# Side-chain changes in a nanobody against a Trichinella cystatin domain

The site on this cystatin domain-containing protein from Trichinella pseudospiralis posed a mixed chemical problem. Its strands placed glutamates beside hydrophobic side chains, so a binder had to cover nonpolar surface without leaving buried charges unpaired. The binder was a 123-residue nanobody (VHH). Every structure and outcome described here was computed, and none was measured.

Target sequence: MKLMYCILVVLLLAFNEAQEEEDSAPQIGMTGGTLRYDVSDQVVQEKVRKGVFEWDKRRNDGKYHLLQYAVEGSRSGILSSFKILLADAVCSVRTDVFNRYEDVYSHCTRRGSPRECVLEFRYLDERNSEVEC

Starting binder: QVQLVETGGGLVQAGGSLRLSCAASGSISSIKVMGWFRQAPGKEREFVATIYLEFGVTYYADSVKGRFTISRDNGKNMVYLQMHSLKPEDTAIYYCAASLGFRLRTVEEADYWGQGTQVTVSS

In silico complex, binder last:
């Protein structure tokens, strides 16, 4: 009898945890509008960092940037948009050639204060990202 | 189609303040950026300030940074330009502009324009 109650309580707690995880999943509405990203999701963070890196590489005359914080993000159709805080990195795109966005975070330190920017890219096309600061 | 209507222009003494408003109407759900440009007599129309409507991220020309503040209402159909510490050099026709694109820093990037409102700063 006591073992049965413990099993039921554990199952209810597990069910509640699964329910909470589903409730905290990205709010992807499939009806005609803007979908919200969960910016705490590691996959979303990676997309944002990659988008910033690809923008840096195309500029070829500036600094790398370090994502400090992704504040919010949304998707409308094929367009993803993010409010982000960026800081300059001490590394230069011209002299410090990196092939992966992770290299900026592992080799470069922040320079100066972060600022608010907007990042946009088409779905699955972070290589053609745009940033406005 | 989008219509932009500016209000709040006028005559003010140097060091004074003025608040411009821009109301957007029509098919406004596709507008991403709204902002202000100005044109002084004999000069080209120049960028003043813009705001990315979804997130409230703002951008300013260096000449107005610290003196002017752009903002928007919660409905995202009204944009304001609060101007402080006005100088005679701020005398111009101020135009509201809107863009369907990501950026609004140049005249060419604007998709819609208002008719303009005169701001005159006397010495």
């Amino acid at each position: 009898m006591k073992l049965m109650y413990c099993i039921l309580v554990v199952l209810l707690l597990a069910f509640n945890e699964a329910q909470e995880e589903e409730d905290s999943a990205p709010q992807i509405g499939m009806t005609g509008g803007t979908l919200r990203y969960d910016v705490s999701d590691q996959v979303v963070q990676e997309k944002v960092r990659k988008g910033v890196f690809e923008w840096d590489k195309r500029r070829n005359d500036g600094k790398y940037h370090l994502l400090q914080y992704a504040v919010e993000g949304s998707r409308s159709g094929i367009l993803s948009s993010f409010k982000i805080l960026l800081a300059d990195a001490v590394c230069s795109v011209r002299t410090d050639v990196f092939n992966r966005y992770e290299d900026v975070y592992s080799h470069c330190t922040r320079r100066g204060s972060p600022r608010e920017c907007v990042l946009e890219f088409r779905y699955l096309d972070e290589r053609n990202s745009e940033v406005e600061c | 189609q989008v219509q932009l209507v500016e209000t709040g222009g006028g005559l003010v003494q140097a060091g004074g303040s003025l608040r411009l408003s821009c109301a957007a109407s029509g098919s406004i759900s596709s507008i991403k950026v709204m902002g202000w440009f100005r044109q002084a007599p004999g000069k080209e129309r120049e960028f003043v300030a813009t705001i990315y409507l979804e997130f409230g991220v703002t951008y300013y020309a260096d000449s107005v940074k610290g003196r002017f503040t752009i903002s928007r209402d919660n409905g995202k159909n009204m944009v304001y330009l609060q101007m402080h510490s006005l100088k005679p050099e701020d005398t111009a026709i101020y135009y509201c502009a809107a863009s369907l694109g990501f950026r609004l820093r140049t005249v060419e990037e604007a998709d819609y324009w208002g008719q303009g409102t005169q701001v005159t700063v006397s010495s």

Residues were numbered sequentially along each chain, not by an antibody scheme. Each mutant was made from the running best, initially the starting binder, and all changes refer to binder residues.

## Tyr52Arg, Phe55Leu and Phe102Tyr

The Tyr52Arg, Phe55Leu and Phe102Tyr mutant looked like a far worse binder than the running best in the model. In CDR2, Tyr52 had touched target Val118 and hydrogen-bonded to Glu120, while Phe55 lay against target Glu72, Ser81, Phe82, Lys83 and Val118. Phe102 in CDR3 had covered target Val118, Glu120 and Glu130 through Glu132. No reliable pose emerged, and no single change could be blamed.

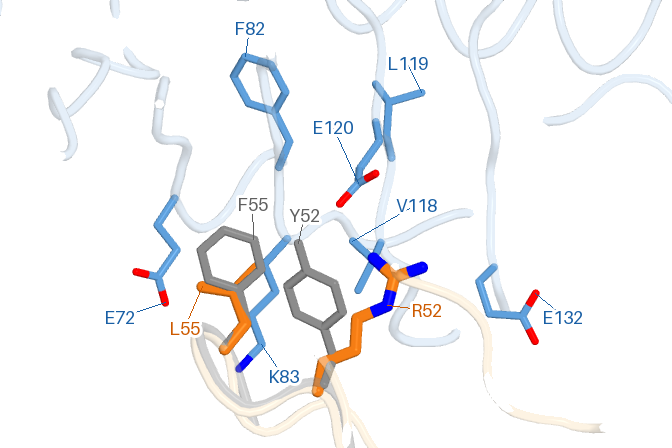
Phe55Leu and Tyr52Arg overlaid on the earlier pose near target Phe82, Val118 and Glu120, with old side chains gray, new ones orange and target residues blue. These views use one predicted model apiece and draw its polar contacts as dashes; the text counts only contacts that most of the models share.

## Phe55Ile, Tyr59Val and Phe102Pro

In silico, affinity fell steeply with Phe55Ile, Tyr59Val and Phe102Pro. Tyr59 in CDR2 had rested on target Glu132 and Cys133 and hydrogen-bonded to the Glu132 backbone. The mutant could not be placed with confidence, plausibly because three broad aromatic rings gave way to smaller side chains at once.

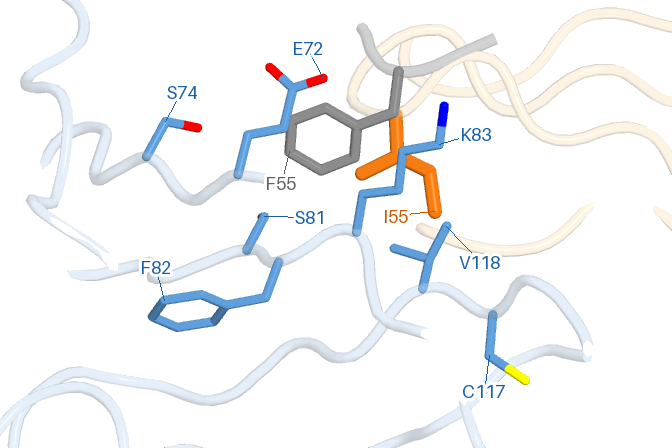
Phe55Ile overlaid on the earlier pose beside target Ser81, Phe82, Lys83 and Val118.

## Arg103His

The predicted effect of Arg103His on binding was strongly unfavorable. Arg103 in CDR3 had lain against target Glu132 and formed a salt bridge with it. Histidine, shorter and mostly neutral, probably could not match that reach or polar bonding, and the pose became uncertain.

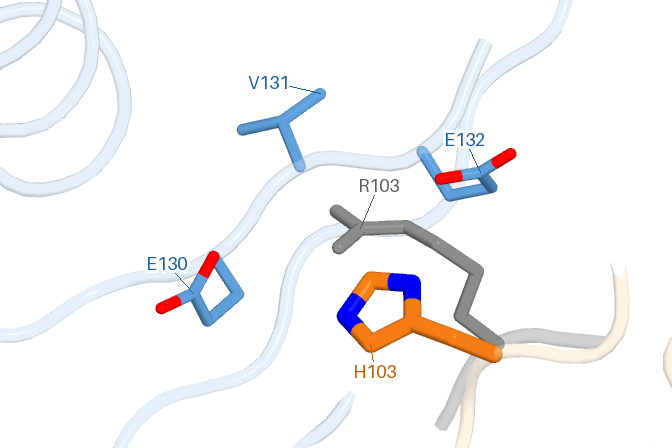
Arg103His overlaid on the earlier pose near target Glu130, Val131 and Glu132.

## Phe55Leu

The Phe55Leu mutant was predicted to be a much weaker binder than the running best. Besides its packing, Phe55 had made a backbone hydrogen bond to target Lys83. Leucine remained hydrophobic but gave no dependable pose, which suggested that the flat ring's fit across the strands mattered.

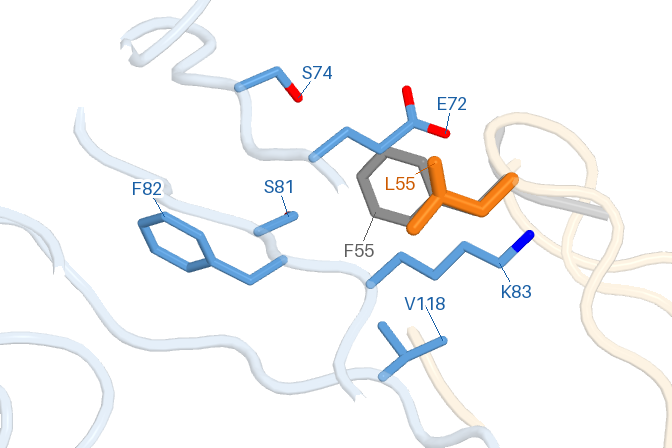
Phe55Leu overlaid on the earlier pose among target Glu72, Phe82, Lys83 and Val118.

## Ile28Val, Phe102Ile and Arg105Lys

The Ile28Val, Phe102Ile and Arg105Lys mutant was expected to bind more tightly than the running best. Binder Ile28 in CDR1 had made no consistent contact, whereas Val28 met the target loop at Pro26, Gln27 and Ile28. Ile102 kept the phenylalanine's contacts except target Val118. Lys105 in CDR3 preserved the salt bridge to target Glu132 and added a hydrogen bond to the Cys133 backbone.

Binder Leu53 and Asn74 also reached target Ile28, and binder Lys32 settled against Glu120, although Phe55 lost its Val118 contact and backbone hydrogen bond. Engaging the loop may have helped, but no change was isolated. All three were carried forward.

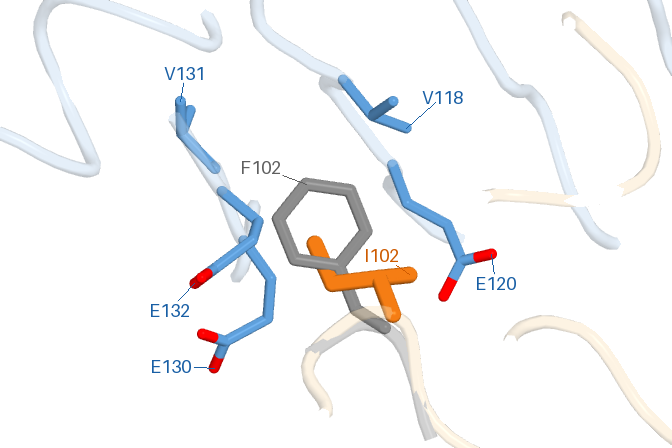
Phe102Ile beside target Val118, Glu120 and Glu130 through Glu132, with the old binder overlaid on the new pose.

## Tyr52Asn

With Tyr52Asn present, the binder's hold was predicted to tighten. Tyr52 had by then been hydrogen-bonding to target Ser81 and touching Val118; Asn52 kept only the latter contact. The pose shifted and Phe55 regained target Val118, while binder Val28 and Leu53 left target Ile28 and Lys32 lost its packing against Glu120. The smaller polar side chain may have let CDR2 seat better. This mutant became the running best.

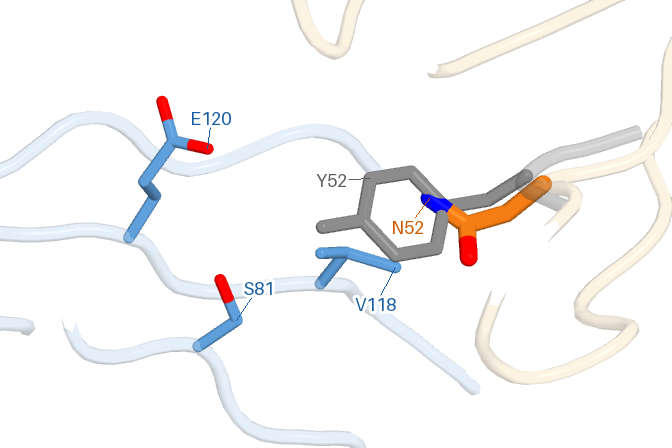
Tyr52Asn near target Ser81, Val118 and Glu120.

## Phe55Tyr

The modelled Phe55Tyr mutant looked like a far worse binder than the running best. Phe55 had occupied its patch around target Phe82, and the tyrosine version had no trustworthy pose. The added hydroxyl may have been too bulky there or too costly to strip of water.

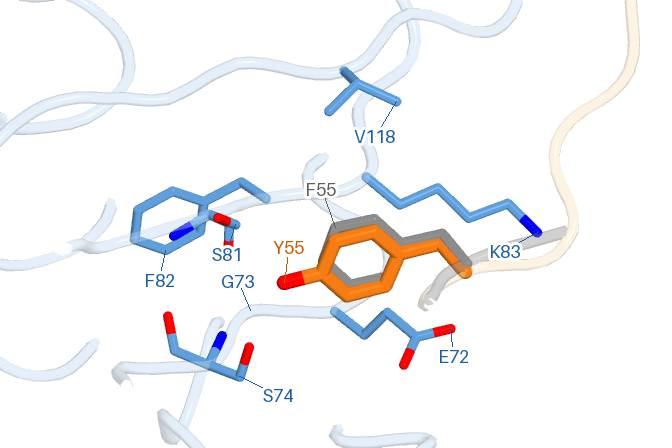
Phe55Tyr overlaid on the earlier pose near target Glu72, Ser74, Ser81 and Phe82.

## Lys32Pro, Tyr59Phe and Arg103Gly

Computed affinity declined sharply with Lys32Pro, Tyr59Phe and Arg103Gly. Lys32 in CDR1 had paired with target Glu120, and Tyr59 had bonded to the Glu132 backbone. Arg103 had bridged target Glu130 and Glu132 and bonded to the Val131 backbone. The replacements lacked the polar groups for such bonds, a likely collective reason that the pose was unresolved.

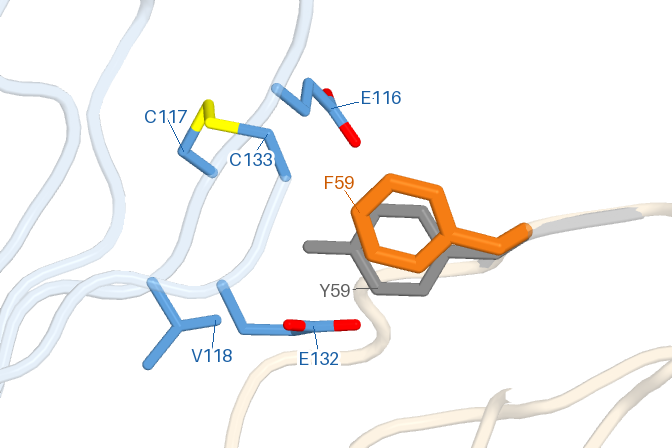
Tyr59Phe overlaid on the earlier pose beside target Glu116, Glu132 and Cys133.

## Tyr59Arg, Ile102Pro and Leu104Val

Together, Tyr59Arg, Ile102Pro and Leu104Val had a very unfavorable predicted effect on binding. Tyr59 and Ile102 had both packed against target Glu132, while Leu104 in CDR3 had no regular partner. No credible pose remained. Proline may have distorted CDR3, though its effect was not separable from the others.

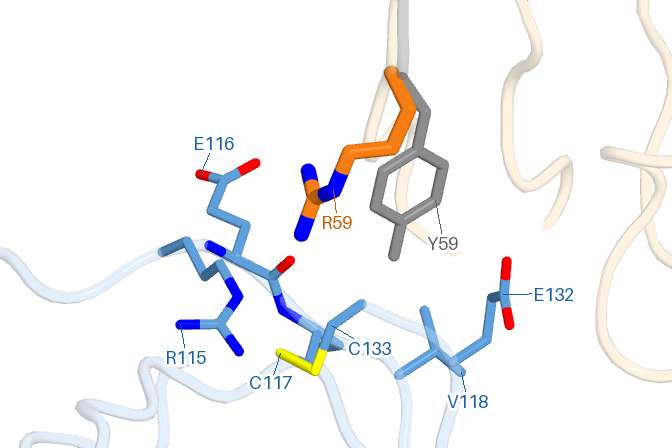
Tyr59Arg overlaid on the earlier pose near target Arg115, Glu116, Glu132 and Cys133.

## Asn52Leu

The Asn52Leu mutant was modelled as a far weaker binder than the running best. Asn52 had touched target Val118, seemingly a good neighbor for leucine, yet the mutant found no convincing pose. Since both tyrosine and asparagine had been accommodated, the position may have needed a polar group.

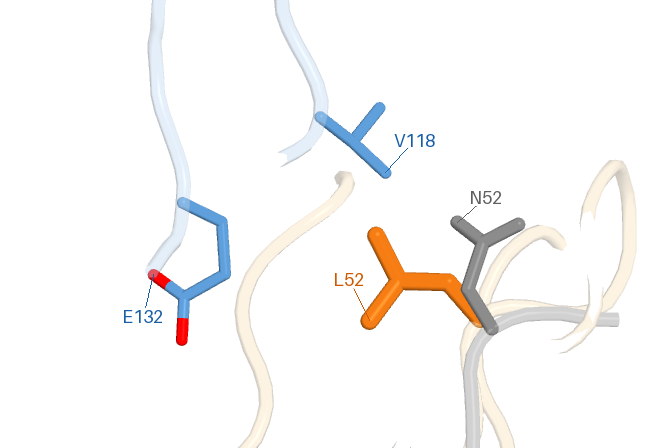
Asn52Leu near target Val118 and Glu132.

## Leu104Ser

The Leu104Ser mutant was expected to bind the target more tightly than the running best. Leu104 had made no lasting contact, whereas Ser104 hydrogen-bonded through its backbone to target Glu132. Because the bond came from the main chain, serine probably acted by letting CDR3 adjust.

The predicted gain came despite the loss of salt bridges from binder Arg103 to target Glu130 and from Lys105 to Glu132. Binder Glu109 also moved near the like-charged Glu132. Leu104Ser was carried forward.

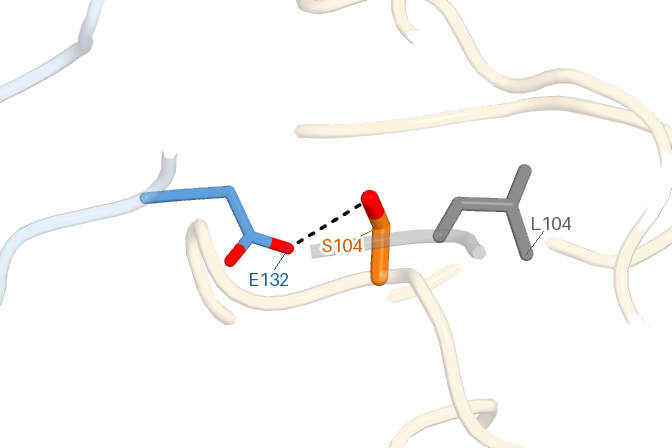
Leu104Ser beside target Glu132.

## Lys32Gln

With Lys32Gln present, the binder's hold was predicted to loosen greatly. Lys32 had formed a salt bridge with target Glu120. Glutamine was polar but neutral, and the absence of a settled pose suggested that the positive charge was needed.

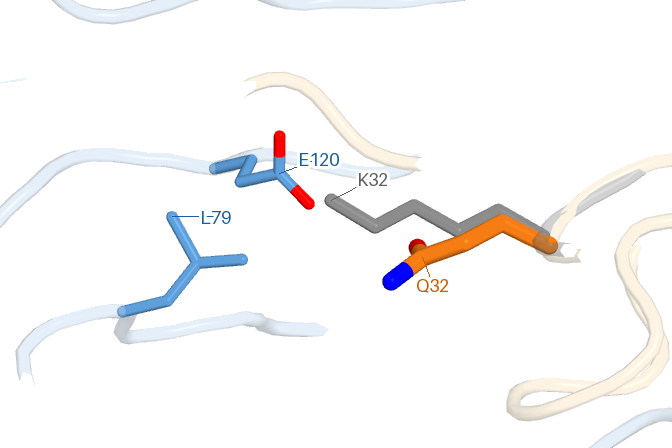
Lys32Gln overlaid on the earlier pose near target Leu79 and Glu120.

## Arg103Ser

The Arg103Ser mutant looked like a much worse binder than the running best in the model, with no well-defined pose. Arg103 no longer made a salt bridge and sat near the like-charged target Arg59, but it still packed against Glu132 and bonded to the Val131 backbone. As with histidine, the loss pointed to arginine's length and hydrogen bonding, beyond charge alone.

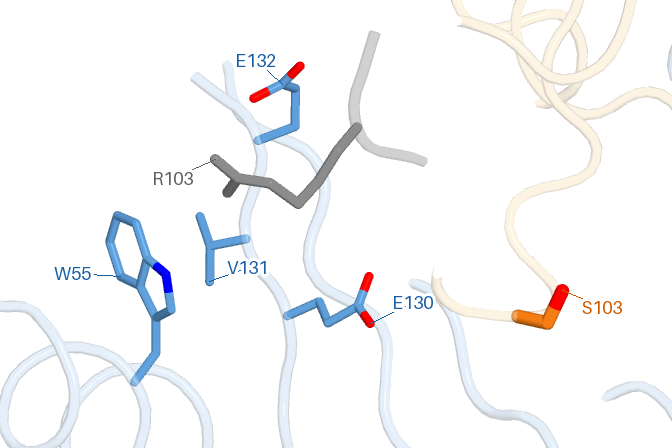
Arg103Ser overlaid on the earlier pose near target Trp55, Glu130, Val131 and Glu132.

## Phe55Thr

In silico, affinity dropped far below the running best with Phe55Thr. Small, polar threonine probably could not span the surface from target Glu72 and Phe82 to Val118 that the ring had covered, and its placement was indeterminate.

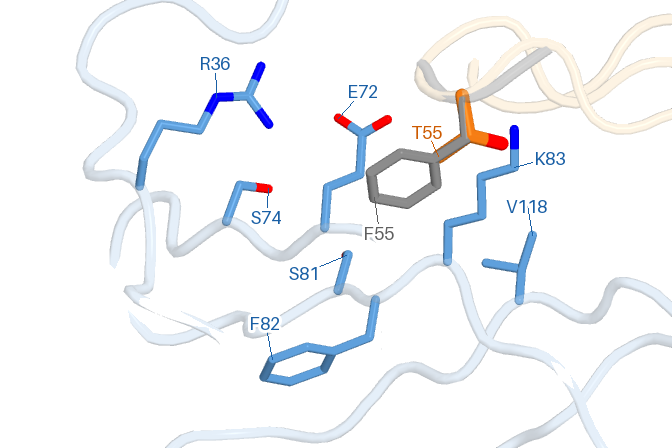
Phe55Thr overlaid on the earlier pose among target Glu72, Phe82, Lys83 and Val118.

## Asn52His, Leu53Ser and Phe55Tyr

The predicted effect of Asn52His, Leu53Ser and Phe55Tyr was strongly unfavorable. His52 kept target Val118, but Ser53 in CDR2 lost the contact with target Ile28 that Leu53 had regained. Tyr55 retained the ring's packing and added hydrogen bonds to target Ser74 and Ser81.

However, the pose shifted, breaking the bonds from binder Arg103 to the target Val131 backbone and from Ser104 to Glu132. The new bonds in CDR2 apparently did not offset the losses elsewhere.

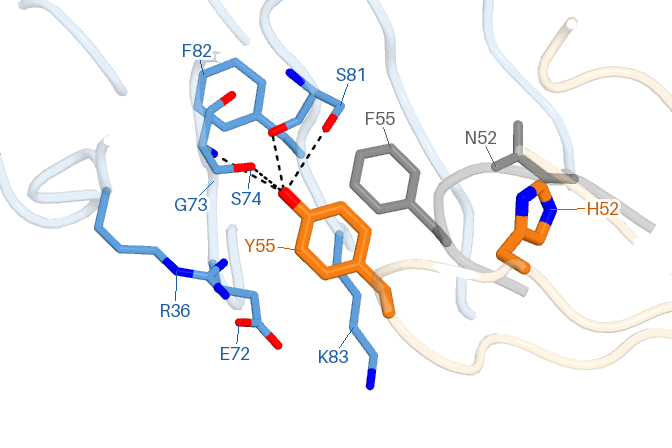
Phe55Tyr and Asn52His near target Glu72, Ser74, Ser81 and Phe82.

## Leu53Phe

The Leu53Phe mutant was predicted to be a weaker binder than the running best. Leu53 had rested on target Ile28, whereas Phe53 found no stable partner, perhaps because its rigid ring fitted the loop poorly. A new hydrogen bond from binder Tyr59 to the target Glu116 backbone did not compensate.

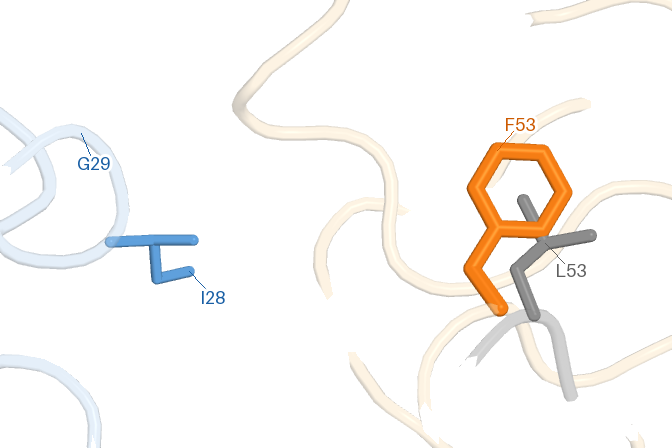
Leu53Phe near target Ile28 and Gly29.

## Ile102Val

The Ile102Val mutant was expected to bind less tightly than the running best. Ile102 had reached target Val118, Glu120 and Glu130 through Glu132; valine, one carbon shorter, lost Val131 and Glu132. Binder Arg103 recovered its salt bridge with Glu130, but the lost packing seemingly mattered more.

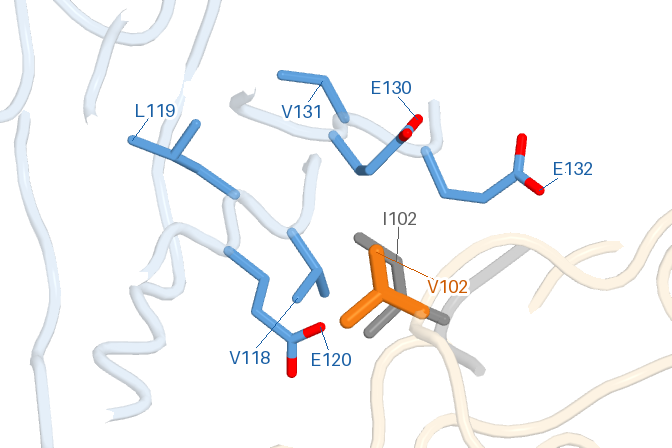
Ile102Val among target Val118, Glu120, Glu130, Val131 and Glu132.

## The final design and what the predictions favored

The best design overall carried Ile28Val, Tyr52Asn, Phe102Ile, Leu104Ser and Arg105Lys. It was predicted to bind far better than the starting binder, with a confidently modelled interface.

Final binder: QVQLVETGGGLVQAGGSLRLSCAASGSVSSIKVMGWFRQAPGKEREFVATINLEFGVTYYADSVKGRFTISRDNGKNMVYLQMHSLKPEDTAIYYCAASLGIRSKTVEEADYWGQGTQVTVSS

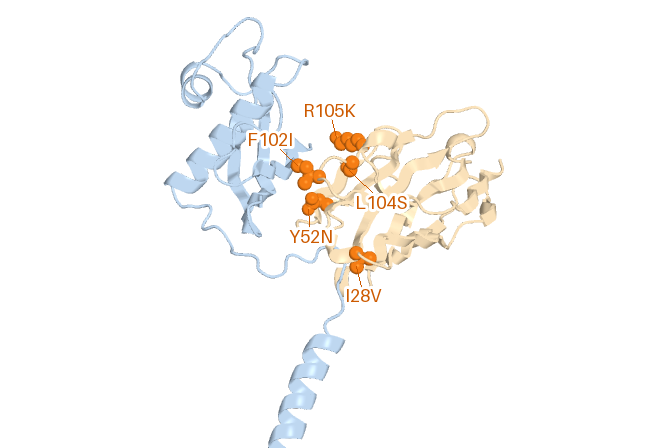
The final complex, with the target pale blue, the binder pale orange and side chains differing from the start as orange spheres.

On the target's strands, the predictions favored an unsubstituted phenyl ring at binder position 55 against Phe82 and its neighbors, small polar Asn52 beside Val118, and a positive charge at 32 opposite Glu120. Along the target's C-terminal strand, they favored isoleucine over valine at 102, long hydrogen-bonding Arg103 and small Ser104. Binder Tyr59 and Lys105 bonded to the backbone there, and Val28 met the target loop around Ile28, but none was tested alone. Leucine suited that loop better than phenylalanine at binder position 53.

The predictions argued against replacing Phe55, even conservatively, and against neutralizing Lys32, shortening Arg103 or Ile102, or placing leucine at 52. Extra hydrogen bonds or salt bridges did not help when they came at the cost of existing packing or backbone bonds.